An arginine on a loop marked one end of the binding site on the target, a lysozyme inhibitor LprI N-terminal domain-containing protein from an unclassified Rhizobacter. The rest of the site was mostly helical, with nonpolar side chains flanked by charged ones. All structures and binding effects described here came from computation rather than measurement.

Target sequence: MMTRFANPRTDFPTDAMRHFTRTLMILPLLAASLAMAADKPAKKEGGFGGAKGAYLTRDELRVCLNRQNKVKTEDAEMLKEKAEITGVKDELVRSGDELKQRLETVDRTVPEAVSAYNEALAARDARVDAYQKRVDAFNARVLANQAEREAFGTACNNRRYFDEDEQAIRRGK

Starting 74-residue minibinder: MSRIEKIREEALNAKSIDEFIEVLYKNIDYITLEDAEKFMDEFAEKHDVDEIELEQQFLRFGLNYHLYEEKKKK

Here is the predicted structure of the unmutated complex.
Amino acid sequence: MMTRFANPRTDFPTDAMRHFTRTLMILPLLAASLAMAADKPAKKEGGFGGAKGAYLTRDELRVCLNRQNKVKTEDAEMLKEKAEITGVKDELVRSGDELKQRLETVDRTVPEAVSAYNEALAARDARVDAYQKRVDAFNARVLANQAEREAFGTACNNRRYFDEDEQAIRRGK
Amino acid sequence: MSRIEKIREEALNAKSIDEFIEVLYKNIDYITLEDAEKFMDEFAEKHDVDEIELEQQFLRFGLNYHLYEEKKKK
């Protein structure tokens, strides 16, 4: 199980699974003419979260999109790292069992046999140490990604933006 | 209570892997490697410890136990 939440709504592809093979005869009477719409041009908008709050400037939107992408990328990388750490742990379990069995047969009267066993122990000790450090770094990475999620939420949730600003950012503007 | 039972209680009451292993070394003249392995298994059941690290430290104790027993024959 990953430590991140599995509900990345803002990361979800906007792939519309809404393939209509049947065109309906219903006229859309939902477009009631609003007096406010007559007073200004409607602009295409996007938003984060509930999208009821103030508009982001283009610079603020750039920051928000960068934060969102950072979290998304990091989530994927952490899933992969967790799987790799699990594989390393499994190998260490197997090697420990092998060394425990070898301990029963090591010829303690033969210096070369003792030295070889001690070298195998030292090699495994290095791998155990590296594994422990890797786990610690992963746990720190989890905490850092959670903090980034919170920063995104604080700055970006419930804010709206104009589609033209998003398009400009995607073109490098 | 027998000496081996007192050693077992001290080992199981250790608060870290290092302390557990120290109890084994301190009592090396009074335990067998089979005793030490049983204590390790019980220690791991009683405590939430890194079993990979515990086994690593036990393997090192086991080699040293063999070397200690060989030295005593001389």

The binder lay against the site mainly through helix 4. At one end, its I52 packed against target K89, L92, V93, V128 and Y131. Binder Q56, L59 and L63 covered the middle, while H66 and E70 met the loop arginine, target R108. Each variant was compared with the reference, the best design up to that point, beginning with this one.

The L59F/G62V variant appeared to have much lower predicted affinity than the reference. Binder L59 had packed against target L99, K100 and L121, and G62 had only grazed target L103. The variant could not be placed reliably on the target. Enlarging two inward-facing residues may have crowded the interface, but their effects could not be separated.

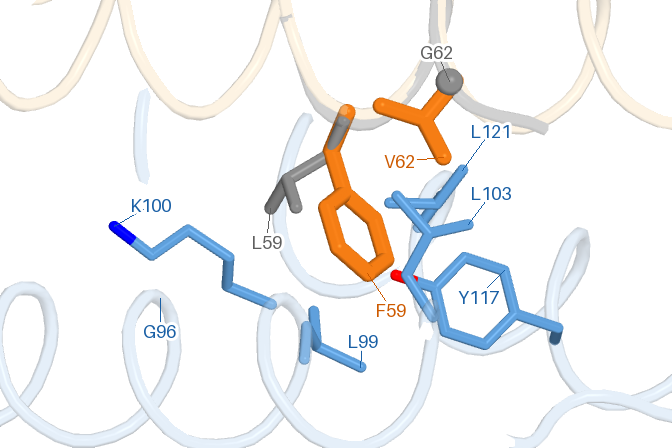
L59F and G62V overlaid on the earlier pose near target L99, K100, L103 and L121, with old side chains gray, new ones orange and target residues blue. Here and below, any dashes link polar atoms that lie close in one sampled model; the description keeps to bonds found in a majority of the models.

In the modelled complex, R60F/L63K was a strongly affinity-reducing change. Binder R60 had made only slight contact with target L121 and D125, whereas L63 had rested on target L103 and Y117. No dependable binding mode emerged. Placing a charged lysine against that nonpolar surface was a plausible cost, although R60F may also have contributed.

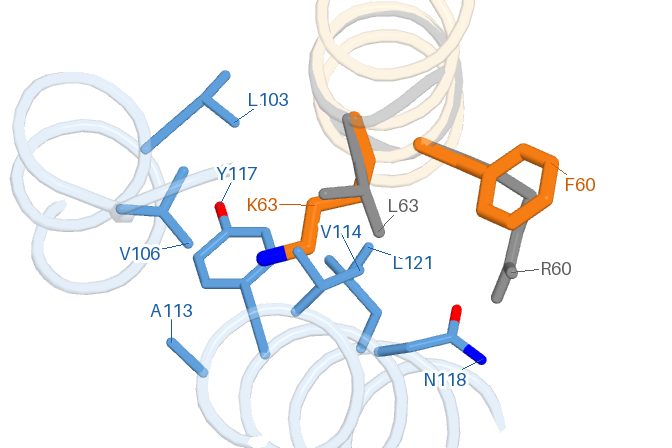
R60F and L63K overlaid on the earlier pose near target L103, Y117 and L121.

With E37Q and E55H applied, binding was expected to weaken sharply. Binder E37, on helix 3, had formed a salt bridge with target K100, which a neutral glutamine could not sustain. Binder E55 had lain against target G96, close to the like charge of D97. The variant's position was again uncertain, leaving the cause of the loss unresolved.

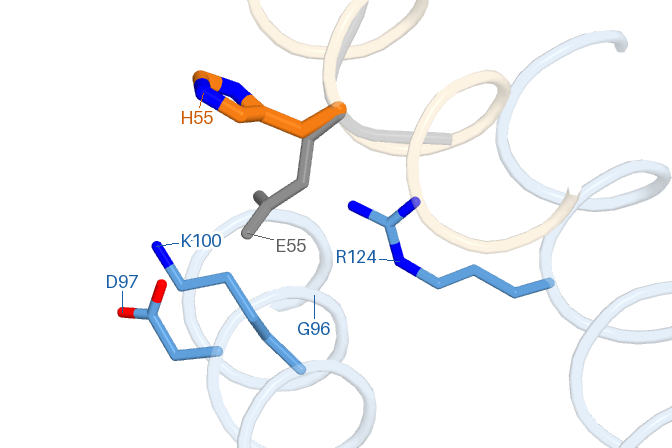
E55H overlaid on the earlier pose near target G96, D97, K100 and R124.

Under M40A and H66L, predicted affinity went up. Binder position 40 made no lasting target contact in either form. At 66, leucine gave up the histidine's hydrogen bond to the target L103 backbone, kept the packing on L103 and R108, and gained a backbone hydrogen bond with R108. Binder E53 also gained a hydrogen bond to target Q132, and E70 reached target T109. A better fit beside the loop was the likelier explanation, though H66L was not tested alone. Both mutations were carried into the new reference.

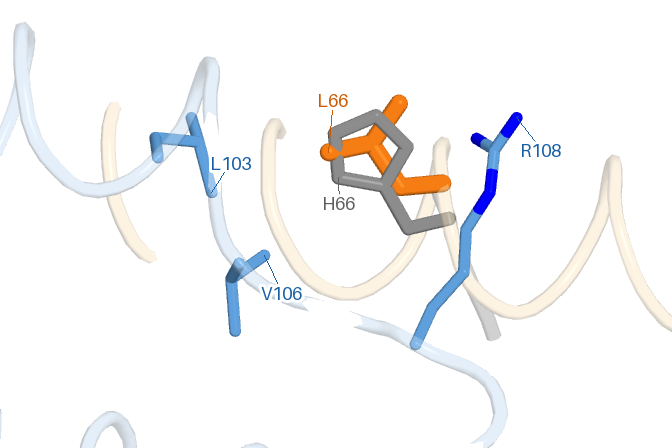
H66L beside target L103, V106 and R108.

For E51M/Q56L, computed binding fell steeply. Binder Q56 had hydrogen-bonded to target R124 and the L121 backbone. Leucine could make neither bond and retained only packing against target D125. The bond from binder E53 to target Q132 also disappeared. M51 found new contacts with target R4 and F5, but these seemingly did not offset a nonpolar side chain at 56 facing charged neighbors.

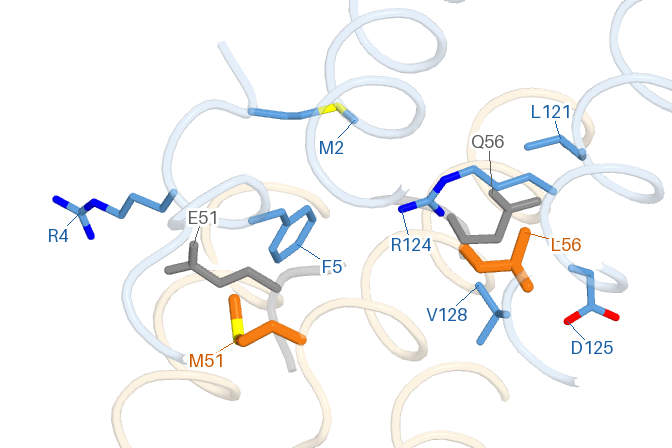
Q56L and E51M with target R4, F5, L121, R124 and D125.

The E45A/D48A variant seemed to match the reference in predicted affinity. Neither binder position, on helix 3 and the following loop, engaged the target consistently before or after mutation. Their negative charges appeared dispensable, and the reference was kept.

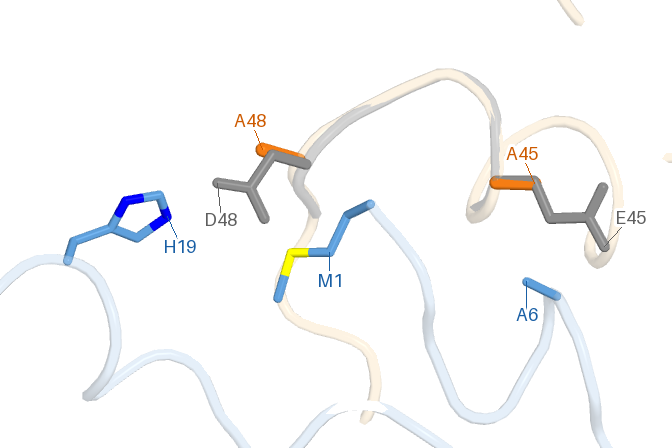
D48A and E45A, with the old binder overlaid on the new pose, shown with target M1, A6 and H19.

L63V/E70Q was an affinity-reducing change in the computed complex. Binder V63 still touched target L103 and Y117, although a shorter side chain may have filled that space less well. Binder Q70 lost the glutamate's salt bridge with target R108 and its contact with T109, while keeping the packing on R108 and hydrogen-bonding to its backbone. Either mutation could have accounted for the decline.

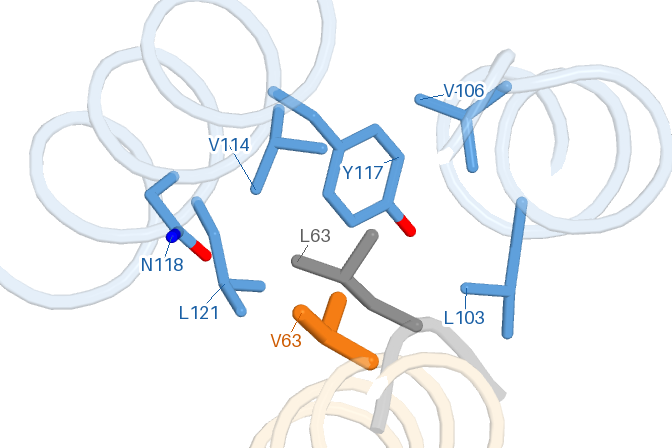
L63V among target L103, V114, Y117 and L121.

When E51D and E55K were applied, predicted binding persisted essentially unchanged. Binder position 51 stayed free of regular contacts. K55 kept the packing on target G96 and replaced the like-charge approach to D97 with a salt bridge, and the binder shifted on the target. The contacts did not explain why this apparently favorable pairing brought no gain.

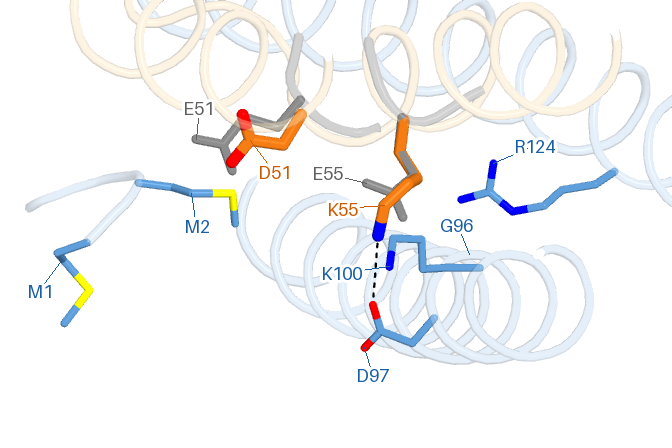
E55K and E51D with target G96, D97, K100 and R124.

Under E53V and L63F, computed affinity held steady. Binder F63 extended the leucine's contacts with target L103 and Y117 to V114 and N118. Binder V53 removed a negative charge near target D125, but merely packed against Q132 instead of hydrogen-bonding to it. Binder D50 lost its bond to Q132 as well, while Q56 and L67 added packing on target V128 and R108, respectively. The gains and losses may have cancelled.

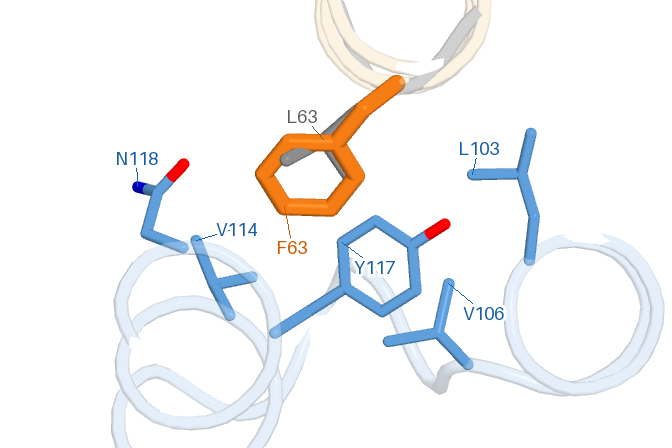
L63F, with the old binder overlaid on the new pose, near target L103, V114, Y117 and N118.

For E51D/L63K, predicted binding went down. Binder K63 left target L103 and Y117 for N118 and L121, and D51 touched target F5. Despite some new packing elsewhere, binder L67 lost target V114, both D50 and E53 lost their bonds to target Q132, and E37 approached the like charge of target E104. Because E51D had been tolerated alongside E55K, the lysine at 63 was the more probable cause.

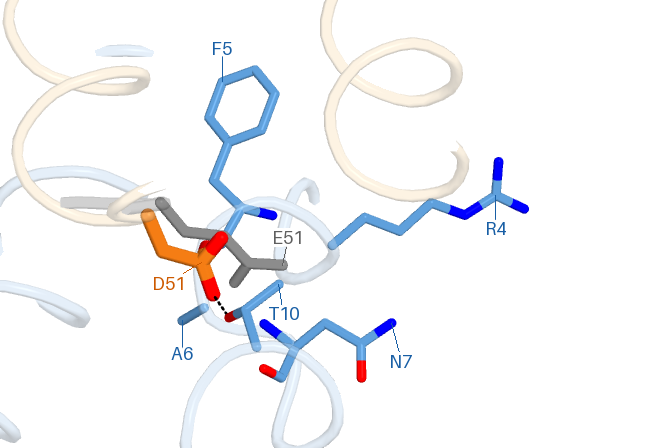
E51D, with the old binder overlaid on the new pose, near target R4, F5 and N7.

The modelled affinity of the E51S/L66E variant was lower than that of the reference. Binder E66 formed a salt bridge with target R108, but lost the leucine's packing on L103 and the backbone hydrogen bond with R108. Binder S51 touched target M2. The result suggested that covering L103 from position 66 was worth more than an added charge pair.

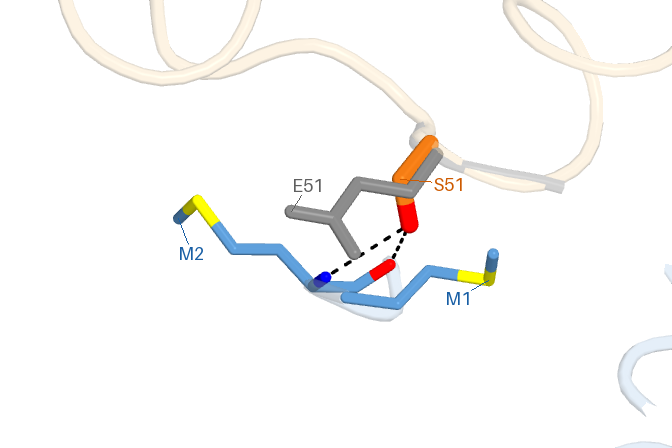
E51S beside target M1 and M2.

S16T/E53D was predicted to be an affinity-neutral change. Binder loop position 16 had no persistent contact with the target. The shorter D53 lost the hydrogen bond to target Q132, only brushing it and V128, but also no longer sat close to the like charge of D125. That bond therefore seemed inessential.

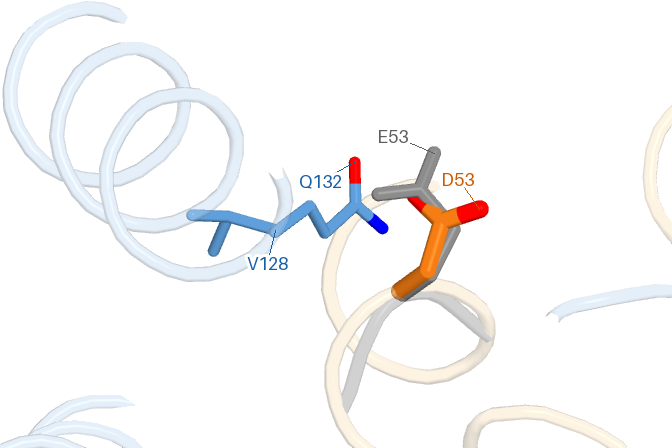
E53D, with the old binder overlaid on the new pose, near target V128 and Q132.

With E45W and E70D in place, binding was expected to stay about the same. Binder W45 made no stable contact despite its size. Binder D70 lost the packing on target R108 and T109 but preserved the salt bridge with R108, against which binder L67 now packed. Together with the earlier E70Q variant, this hinted that charge mattered more than length at 70.

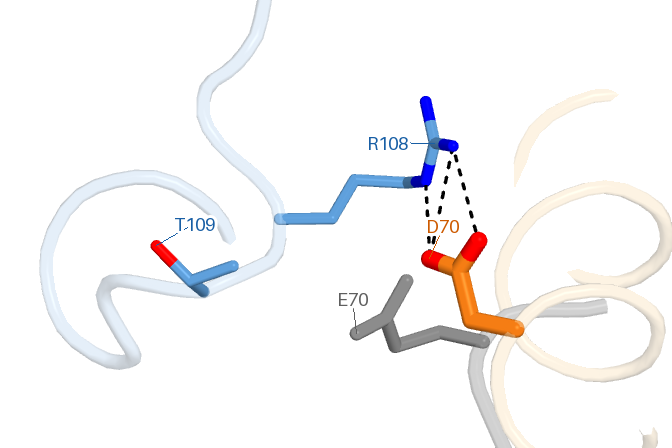
E70D beside target R108 and T109.

Under Q56R and L66Y, computed affinity rose. Binder R56 exchanged the glutamine's bonds to target L121 and R124 for a salt bridge with D129 and hydrogen bonds to Q132 and the D125 backbone, while packing on D125 and V128. Its long, positive side chain suited this acidic stretch. Binder Y66 kept the leucine's contacts, added packing on target V106, and hydrogen-bonded to the backbones of L103 and V106, combining a nonpolar ring with a polar tip.

The binder also shifted: its L59 reached target R124, its L63 moved from target L103 toward N118 and L121, and its E70 left target T109. Both mutations were carried into the new reference, with their separate shares unknown.

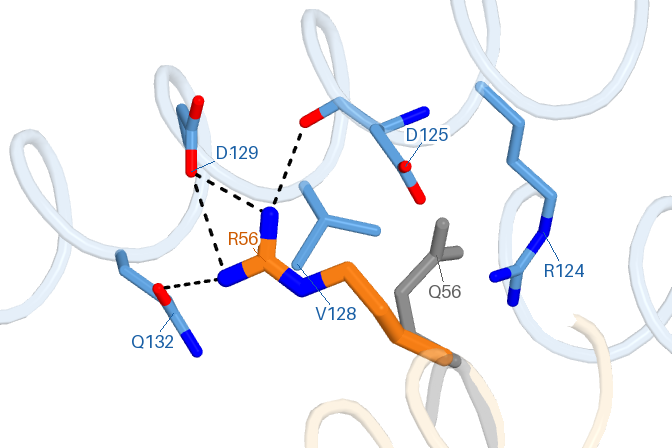
Q56R, with the old binder overlaid on the new pose, near target D125, V128, D129 and Q132.

For E53A/Y66L, modelled binding declined. Returning binder position 66 to leucine kept the packing on target L103 and R108 but removed the V106 contact and the backbone hydrogen bonds. Binder A53 lost target Q132, as did R56, which gained a salt bridge with target D125. Since other replacements at 53 had been tolerated, loss of the tyrosine was the likelier cause.

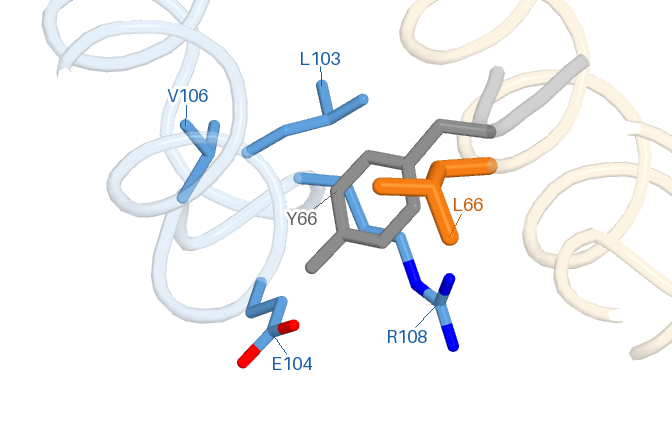
Y66L beside target L103, V106 and R108.

Predicted affinity for the E51T/R56H variant fell below that of the reference. Binder H56 made glutamine-like hydrogen bonds to target R124 and the L121 backbone, but lost D129 and Q132. Binder E51 had formed a salt bridge with target K89 in this reference, whereas T51 touched target F5 and N7. The binder moved, and its R60 lost target N118 and L121. Either lost charge pair could have contributed.

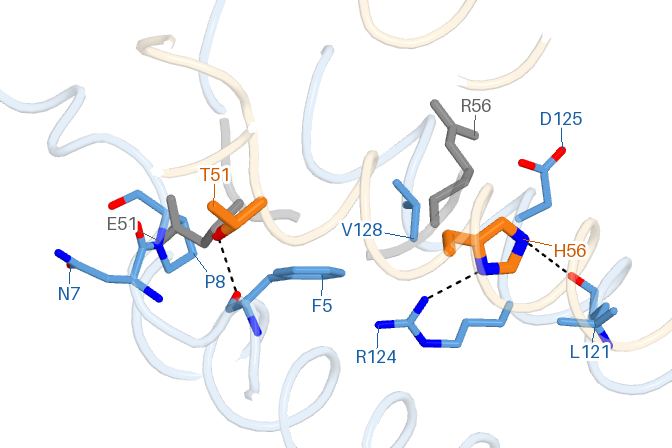
R56H and E51T with target F5, N7, L121, R124 and D125.

R56K/L59F was a strongly affinity-reducing change in the modelled complex. Binder K56 retained the salt bridge with target D129 but not the hydrogen bonds to Q132 and the D125 backbone. Binder F59 gained target G96 and lost R124. The binder was displaced, breaking its contacts from I52 to target Y131, E55 to G96 and R60 to N118. Both variants containing L59F had fared very poorly, suggesting that the ring was too bulky, although neither isolated it.

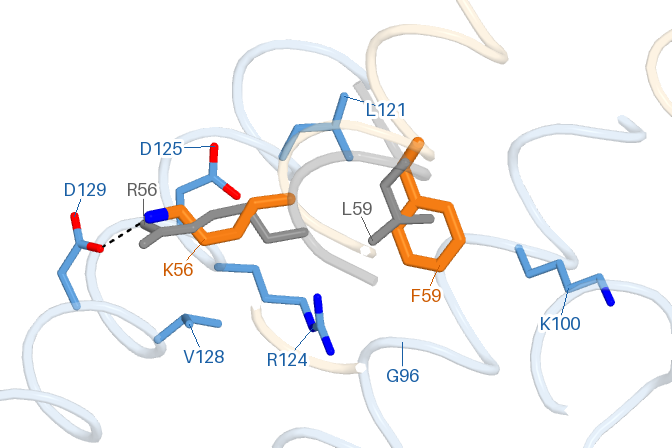
L59F and R56K with target G96, K100, L121, D125 and D129.

The best design overall was thus the Q56R/L66Y variant, which differed from the start by M40A, Q56R and H66Y. Its predicted binding was far better than that of the starting design, and its interface was modelled with confidence.

Final sequence: MSRIEKIREEALNAKSIDEFIEVLYKNIDYITLEDAEKFADEFAEKHDVDEIELERQFLRFGLNYYLYEEKKKK

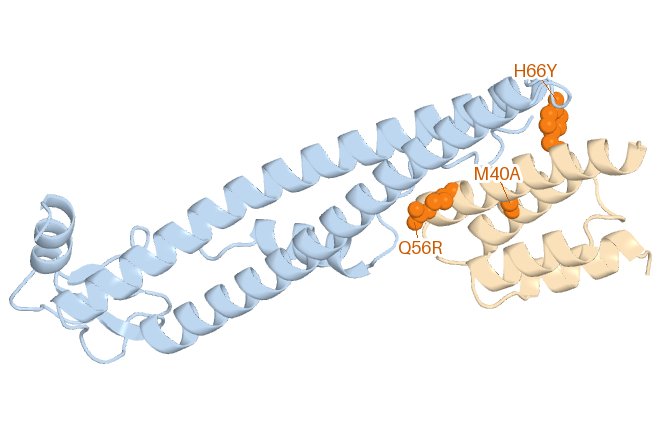
The final complex, with the target pale blue, the binder pale orange and side chains that differ from the start as orange spheres.

For this target, the predictions favored a helix with a nonpolar center and polar anchors on either side. Binder I52 packed on target L92, V128 and Y131, and L67 on V114, although neither was varied. Between them, leucine suited binder position 59, against target L99, K100 and L121, and leucine or phenylalanine suited 63, against Y117. The favored anchors were arginine at 56, reaching target D125, D129 and Q132, and tyrosine at 66, covering target L103 and V106 while bonding to their backbones. An acidic residue at binder position 70 complemented target R108, and binder E51 and R60 added salt bridges with target K89 and D125, respectively.

The predictions disfavored variants with leucine, histidine or lysine at binder position 56, phenylalanine at 59, lysine or valine at 63, glutamate at 66 or glutamine at 70, as well as the E37Q/E55H pair. Binder positions 16, 45 and 48 appeared tolerant of change. Because every variant carried two mutations, these single-position preferences remained inferences.